Interviewer: What is the target, and where does the binder sit?

Designer: It is FliS, a flagellar secretion chaperone from Betaproteobacteria. An antibody Fv sits on a helical face where leucines and a tyrosine lie among charged side chains. The structures are computer models, and the binding effects are predicted from them, not measured.

Interviewer: The target sequence is: MYAATMFTPRRPGHHGAAGYQATGMEIQVAGADAHRLVSLLFEGFESSVADAQGAIIARDVDRKCRAITRAIRIVDEGLRAHLNMKAGGALAQDLAELYAYIVKRLTLANARNDSEMLAECKRLMQPLHEAWVAIGQQDQAR

The starting antibody is: VH: EVQLVESGGGLVQPGGSLRLSCAASGFTFNSYFMVWVRQAPGKGLEWVAFINLDGNGIYYADTMKGRFTISRDNSKNTLYLQMNSLRAEDTAVYYCTRRGPPSLNYTVWGQGTLVTVSS VL: DIQMTQSPSSLSASVGDRVTITCSASSSIYSVYWYQQKPGKSPKPWIYRTSNLESGVPSRFSGSGSGTDFTLTISSLQPEDFATYYCQHGNILTSTFGQGTKVEIK

In silico complex, binder last:
């Protein structure tokens, strides 16, 4: 519900697709529509948090730090960057504050090796991901 | 049917202690942030303390820091506020309220419990 | 750390009057939340995200604003509207309420 007004699905632009050098990774990203790109961000976040939890169990500090850093970048640089502040207005502000809270909790979890704080971050993100999936089903019906 | 009910208020002398409770029903308690807000007689609303879903993220207003302790027991659907070293300016009605995520508004409020700090 | 200032602190009005309450933020924000409180009662959610009425709120109420200035308007005041109205803003952790605007019968 809330995510539907915050994220505007986009199609790949004609100019954007034409302007990139093709590589395996760049081709994969350039072929995804706007809804698919945000879905990959949610999936990447969930995967990164799970990786961090596994690293805590394995006592692998370097792996934990990399995984949490990746999760933070997905939130700050990915999900936050895709907020449509013009169309979503006040609801985008609510989501921006939630993302800021999640980043703070991820940072603290890293400092304290706290798997419960990581689990909290996953629980907060899960309803947003589910709402995003629902938007994609509406977009496909068009 | 969504309900919050505060209890534990009363008359206490300066320097004394009280423990407030807030019983939640009609919703999934551990899915919401919980907050205490107070209102002195004839005055406005003042945020007191925040606790996250599992109780491992806790924040206080500066004026309560070190004197008040917020906690929750998710198995009993209950929020608590332990108030120590009470002062006359702590006299207020204390409300518990829930807050999303992701919403920033306070969607459900209890009826409040009065705390009076007086000699 | 954003301060919320409401104006006026109180007002007297008659049934049928148009009433406007303002809420000013110390710096730019995207939205405010409004609560109605009657004497001896807890606050009720009233308007969320600046302009959206909570369920059961009469259509004579409206909210608007952006940046630093926000309003709650009652187009034709009714007896049940005499109450104190609070605006609120904050991040996830903390909240700031305006000091309230009491709407009284004239």
């Amino acid at each position: 519900m809330y995510a539907a007004t915050m994220f505007t699905p986009r199609r790949p632009g004609h100019h954007g697709a034409a302007g990139y050098q093709a590589t395996g990774m760049e081709i994969q990203v350039a072929g995804a529509d706007a809804h698919r790109l945000v879905s990959l961000l949610f999936e990447g976040f969930e995967s990164s948090v799970a990786d961090a939890q596994g690293a805590i169990i394995a006592r692998d500090v370097d792996r934990k730090c990399r995984a949490i850093t990746r999760a933070i970048r997905i939130v700050d640089e990915g999900l936050r960057a895709h907020l449509n502040m013009k169309a979503g207005g006040a609801l985008a502000q609510d989501l921006a504050e939630l993302y800021a809270y999640i980043v703070k909790r991820l940072t603290l979890a890293n400092a304290r090796n706290d798997s419960e704080m990581l689990a909290e971050c996953k629980r907060l993100m899960q309803p947003l991901h589910e709402a995003w999936v629902a938007i994609g089903q509406q977009d496909q019906a068009r | 049917e969504v309900q919050l009910v505060e209890s534990g208020g009363g008359l206490v002398q300066p320097g004394g202690s009280l423990r407030l409770s807030c019983a939640a029903s009609g919703f999934t308690f551990n899915s919401y942030f919980m907050v205490w807000v107070r209102q002195a007689p004839g005055k406005g609303l003042e945020w007191v303390a925040f606790i996250n879903l599992d109780g491992n993220g806790i924040y206080y207003a500066d004026t309560m820091k070190g004197r008040f302790t917020i906690s929750r027991d998710n198995s009993k659907n209950t929020l608590y506020l332990q108030m120590n070293s009470l002062r006359a300016e702590d006299t207020a009605v204390y409300y518990c309220t829930r807050r999303g995520p992701p919403s920033l508004n306070y969607t459900v409020w209890g009826q409040g419990t009065l705390v009076t700090v007086s000699s | 750390d954003i301060q919320m200032t409401q104006s006026p602190s109180s007002l007297s009005a008659s049934v049928g009057d148009r009433v406007t309450i303002t809420c000013s933020a110390s710096s730019s924000i995207y939205s405010v939340y409004w609560y109605q409180q009657k004497p001896g009662k807890s606050p009720k959610p009233w308007i969320y995200r600046t302009s959206n009425l909570e369920s059961g709120v009469p259509s004579r109420f409206s909210g608007s604003g952006s940046g630093t200035d926000f309003t709650l308007t009652i187009s034709s005041l009714q007896p049940e509207d005499f109450a104190t109205y609070y605006c609120q803003h904050g991040n996830i952790l903390t909240s700031t309420f305006g000091q309230g605007t009491k709407v009284e019968i004239k």

How do they meet?

Designer: Numbering runs sequentially along each chain; binder residues carry VH or VL, and the rest are the target's. VH covers L98, Y101 and L124 and reaches R105, E120 and R123. VL lies around A90, D94 and E97.

Interviewer: The first candidate combines VH N56K and VH S103T. The asparagine hydrogen-bonds to R105, and the serine grazes Y2 and D94. Is predicted binding enhanced?

Designer: No, greatly diminished, with no reliable binding position. Lysine may be repelled by R105, but the two replacements cannot be separated.

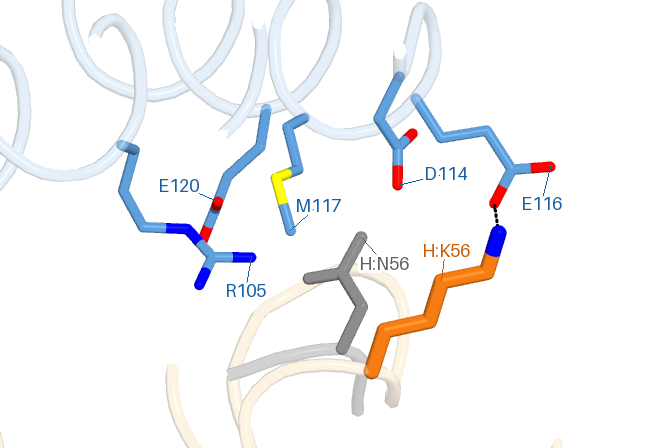
VH N56K, old side chain gray and new orange, with target residues including R105 and E116 in blue. In every panel, a dashed line is a polar contact in that particular model; the description keeps to bonds found in a majority of the models.

Interviewer: VH N52L replaces an asparagine that hydrogen-bonds to Y101 and E120. Is predicted binding up, down or flat?

Designer: Far down, and the antibody's placement becomes uncertain. Leucine is similar in size but its side chain cannot hydrogen-bond, so those polar links probably matter.

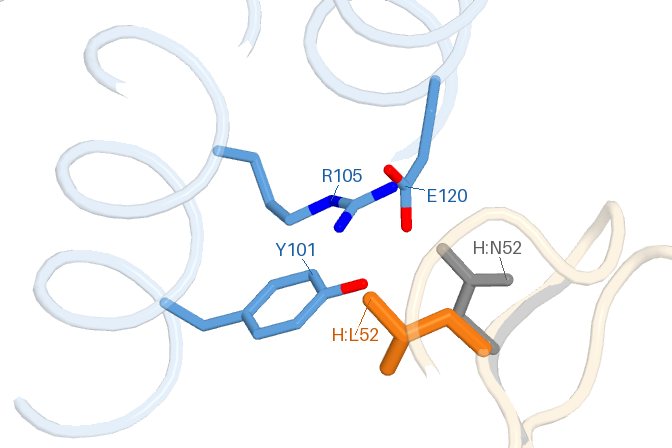
VH N52L overlaid on the baseline pose, with Y101, R105 and E120.

Interviewer: VH L53G comes with VL S31D. The leucine rests against R123 and L124, the serine against A90. Should this bind worse than the baseline?

Designer: Yes, it is predicted to be far worse, with no dependable complex. Glycine removes a hydrophobic side chain, while aspartate adds charge to an already acidic neighborhood. Either could hurt.

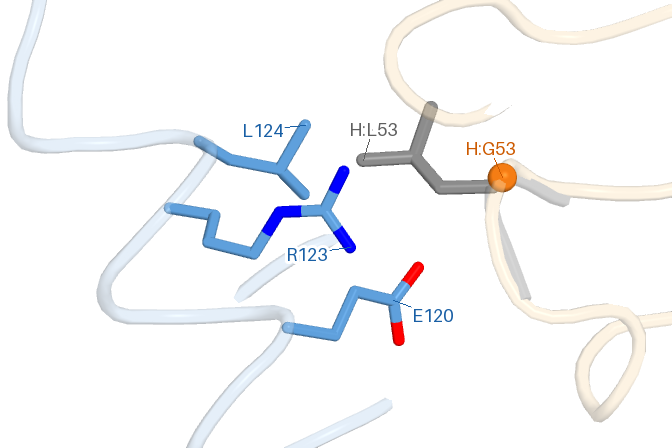
VH L53G overlaid on the baseline pose, with E120, R123 and L124.

Interviewer: VL Y30N replaces a tyrosine lying against M85 and Q93. Does it show enhanced computed affinity?

Designer: No, comparable, so the baseline stays. Asparagine keeps Q93 but loses M85, and VH P102 leaves Y2. The aromatic ring seems dispensable.

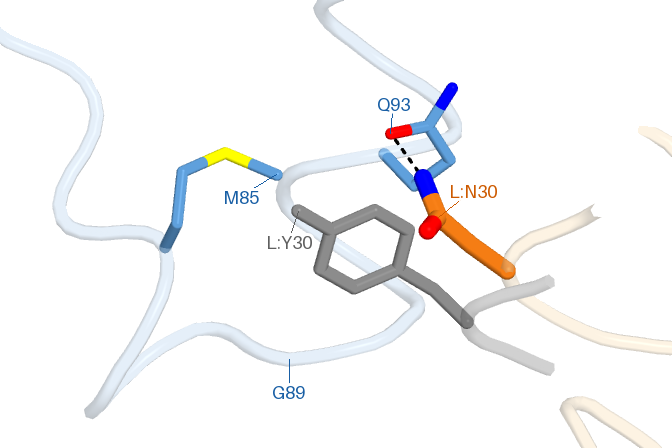
VL Y30N with M85, G89 and Q93.

Interviewer: Take VH D54P with VL R49K. The aspartate forms a salt bridge with R123; the arginine forms one with D94 and touches A90 and L91. Does modelled affinity improve?

Designer: No, it drops steeply, leaving the contacts uncertain. Proline removes a charge and constrains the backbone, while lysine keeps its charge but lacks arginine's broad hydrogen-bonding head. Either might be responsible.

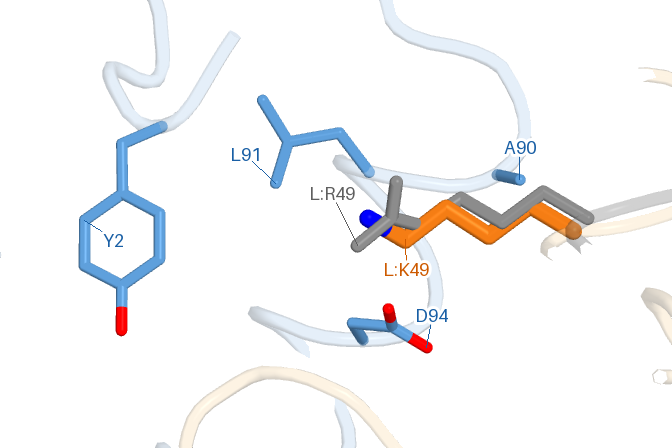
VL R49K with Y2, A90, L91 and D94.

Interviewer: Now VH F33W with VL N91D. The phenylalanine sits against Y101 and L124, and the asparagine brushes E97. Is predicted binding enhanced?

Designer: No, greatly diminished. Tryptophan keeps both contacts and adds L98, aspartate still brushes E97, and VL Y30 gains a backbone hydrogen bond with Q93. These contacts don't explain the loss, though crowding by tryptophan or repulsion from E97 might.

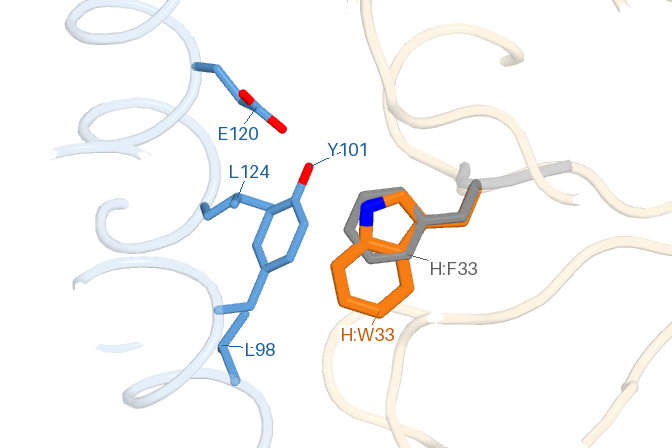
VH F33W with L98, Y101, E120 and L124.

Interviewer: VH N56S and VH L104F change the asparagine bonded to R105 and a leucine against D94 and E97. Up, down or flat for predicted binding?

Designer: Sharply down, without a trustworthy arrangement. Serine may be too short to reach R105, or phenylalanine too bulky for its space.

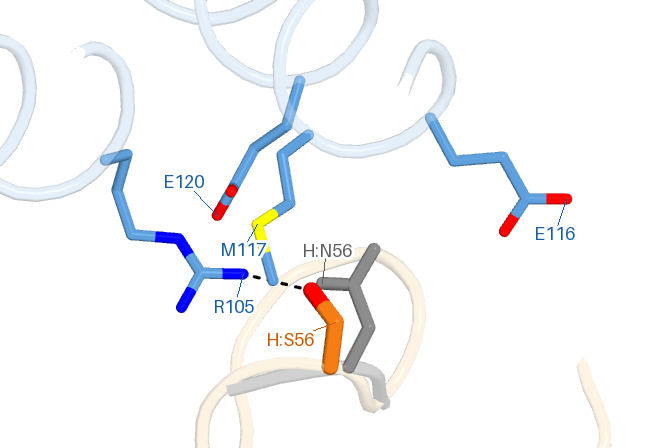
VH N56S with R105, E116, M117 and E120.

Interviewer: VH F33W is now paired with VH S103L, changing the ring against Y101 and L124 and the serine near Y2 and D94. Should this bind worse?

Designer: Yes, far worse in the prediction, and the interface is unresolved. Both tryptophan candidates fare badly, which casts suspicion on the larger ring, but neither isolates it.

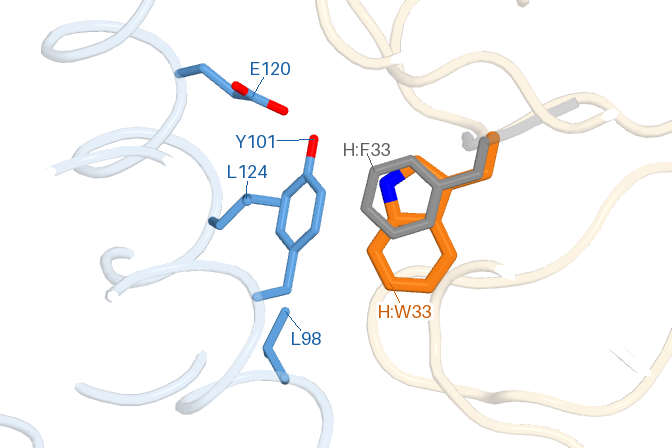
VH F33W overlaid on the baseline pose, with L98, Y101 and L124.

Interviewer: VH S103R alone replaces that serine skimming Y2 and D94. Is computed affinity enhanced over the baseline?

Designer: No, diminished. Arginine only grazes D94, forming no salt bridge. VL Y30 gains a backbone hydrogen bond with Q93 and VL L93 meets K104, but VH P102 loses L95. A larger residue may disturb this loop.

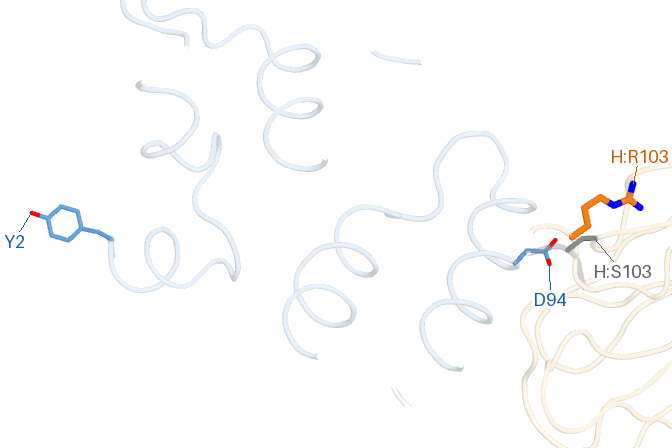
VH S103R with Y2 and D94.

Interviewer: VH F33K and VL Y30L replace the ring against Y101 and L124 and the ring against M85 and Q93. Does predicted affinity improve?

Designer: No, it falls heavily, and no convincing complex emerges. Since VL position 30 tolerates losing its ring, I suspect lysine's charge on a hydrophobic patch, though the pair cannot prove it.

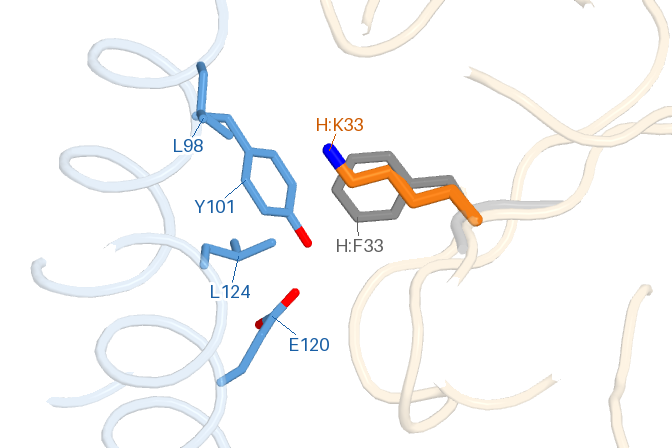
VH F33K overlaid on the baseline pose, with L98, Y101 and L124.

Interviewer: Consider VL Y30Q with VL I92S. The tyrosine touches M85 and Q93; the isoleucine touches E97, L98 and Y101. Is modelled binding enhanced?

Designer: No, greatly diminished, with the docking in doubt. Losing isoleucine's hydrophobic bulk is the likelier cause, although glutamine may contribute.

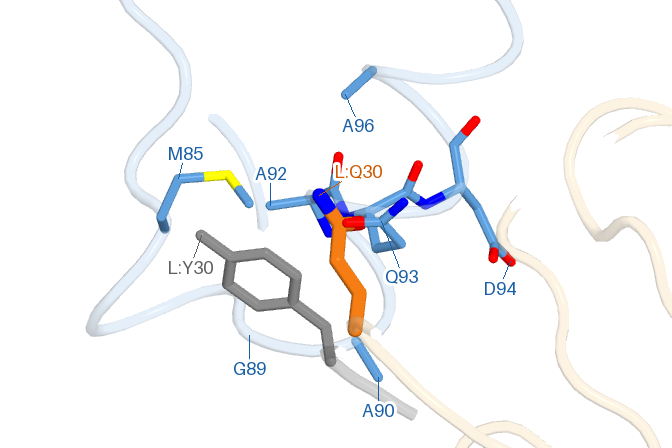
VL Y30Q overlaid on the baseline pose, with M85, Q93 and D94.

Interviewer: VL L93K replaces a leucine resting on Y101. Is predicted binding up, down or flat?

Designer: Flat, so the starting design remains the baseline. Lysine gives up Y101 and approaches the similarly charged K104. VL R49 gains packing against D94, while VH P102 loses Y2 and VL S31 loses A90. This position appears forgiving.

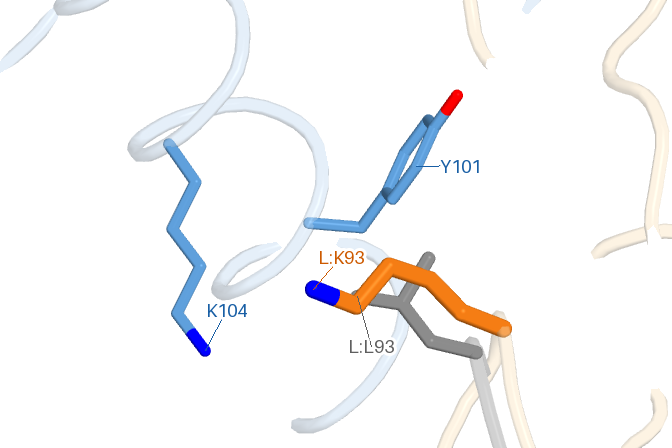
VL L93K with Y101 and K104.

Interviewer: VL Y30R replaces the tyrosine against M85 and Q93. Should it bind worse than the baseline?

Designer: No, it is predicted to bind better and becomes the baseline. Arginine keeps only Q93, and VH P102 loses Y2. Asparagine gives the same pattern without a gain, so contacts don't explain it. Longer-range attraction to D94 and E97 might.

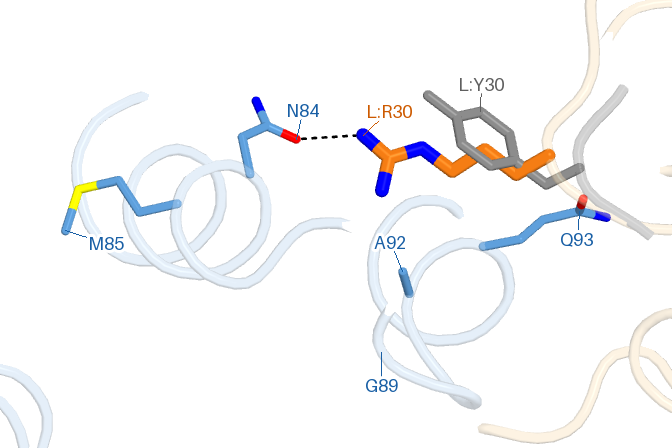
VL Y30R with M85, G89 and Q93.

Interviewer: On top of VL Y30R come VH G57D and VH P101N. The glycine just reaches R105, and the proline lies against L98 and L124. Is computed affinity enhanced?

Designer: Yes, enhanced, and both carry forward. Aspartate hydrogen-bonds to Y101 and sits against R105 in a salt bridge, while asparagine hydrogen-bonds to the L124 backbone. VL R30 gains a salt bridge with D94 and contact with E97, and VH L53 takes over packing against E120 from VH N52. VH N56 loses its backbone bond with R105, and VH P102 loses L98. The new polar links plausibly outweigh the losses, but neither replacement earns sole credit.

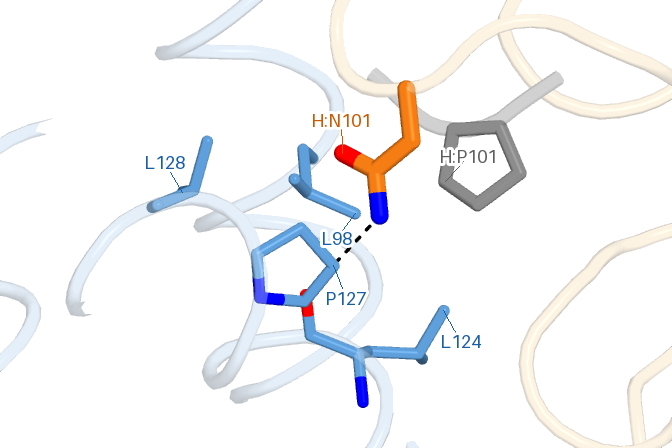
VH P101N with L98, L124, P127 and L128.

Interviewer: Next come VH D54I and VH P102I. In this baseline, the aspartate pairs with R123 and touches E120, with a backbone hydrogen bond, but lies close to the negative charges of E116 and E120. The proline touches L95 and L128. Does predicted affinity improve?

Designer: Yes, it improves, and both are kept. VH I54 lies against E116, M117 and E120, while VH I102 retains only L128. VL R30 adds packing against A90 and D94, and VL I92 against E97. VH L53 loses R123, and VH D57 loses its packing and salt bridge with R105. Relieving repulsion and covering M117 may outweigh the lost salt bridges, though the two effects are not separated.

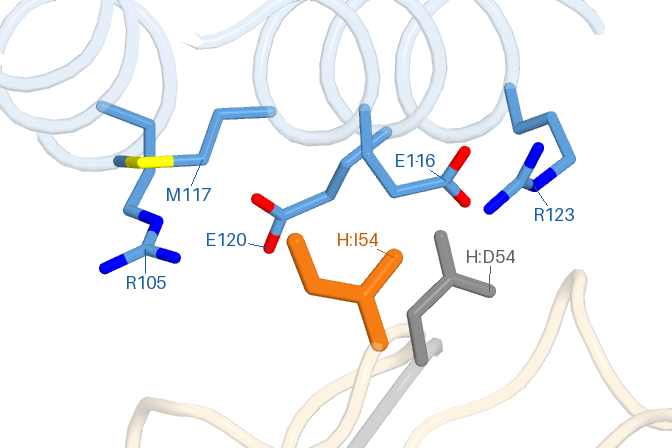
VH D54I with E116, M117, E120 and R123.

Interviewer: Which design is best overall?

Designer: The one carrying VL Y30R, VH D54I, VH G57D, VH P101N and VH P102I. It is predicted to bind far better than the start, with a confidently modelled interface.

Its sequence is: VH: EVQLVESGGGLVQPGGSLRLSCAASGFTFNSYFMVWVRQAPGKGLEWVAFINLIGNDIYYADTMKGRFTISRDNSKNTLYLQMNSLRAEDTAVYYCTRRGNISLNYTVWGQGTLVTVSS VL: DIQMTQSPSSLSASVGDRVTITCSASSSIRSVYWYQQKPGKSPKPWIYRTSNLESGVPSRFSGSGSGTDFTLTISSLQPEDFATYYCQHGNILTSTFGQGTKVEIK

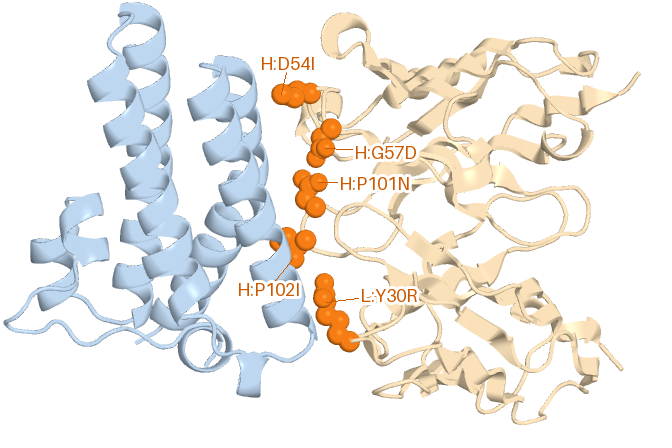
The final complex, target pale blue and binder pale orange, with side chains changed from the start as orange spheres.

Interviewer: What does this target want from a binder?

Designer: The predictions favor hydrophobic cover over L98, Y101 and L124, supplied by VH F33, VH L53 and VL I92, with VH I54 and VH I102 reaching M117 and L128. Around that, they favor short hydrogen-bonding side chains: VH N52 for E120, VH N56 for R105 and VH D57 for Y101. The acidic patch suits arginine, with VL R30 pairing with D94 and E97 and VL R49 with D94, while VL Y33 adds a hydrogen bond to D94.

They disfavor leucine at VH 52 and arginine at VH 103. Less certainly, because the evidence comes from paired replacements, they argue against enlarging or charging VH F33, shrinking VH L53 or VL I92, and leaving an acidic side chain beside E116 and E120.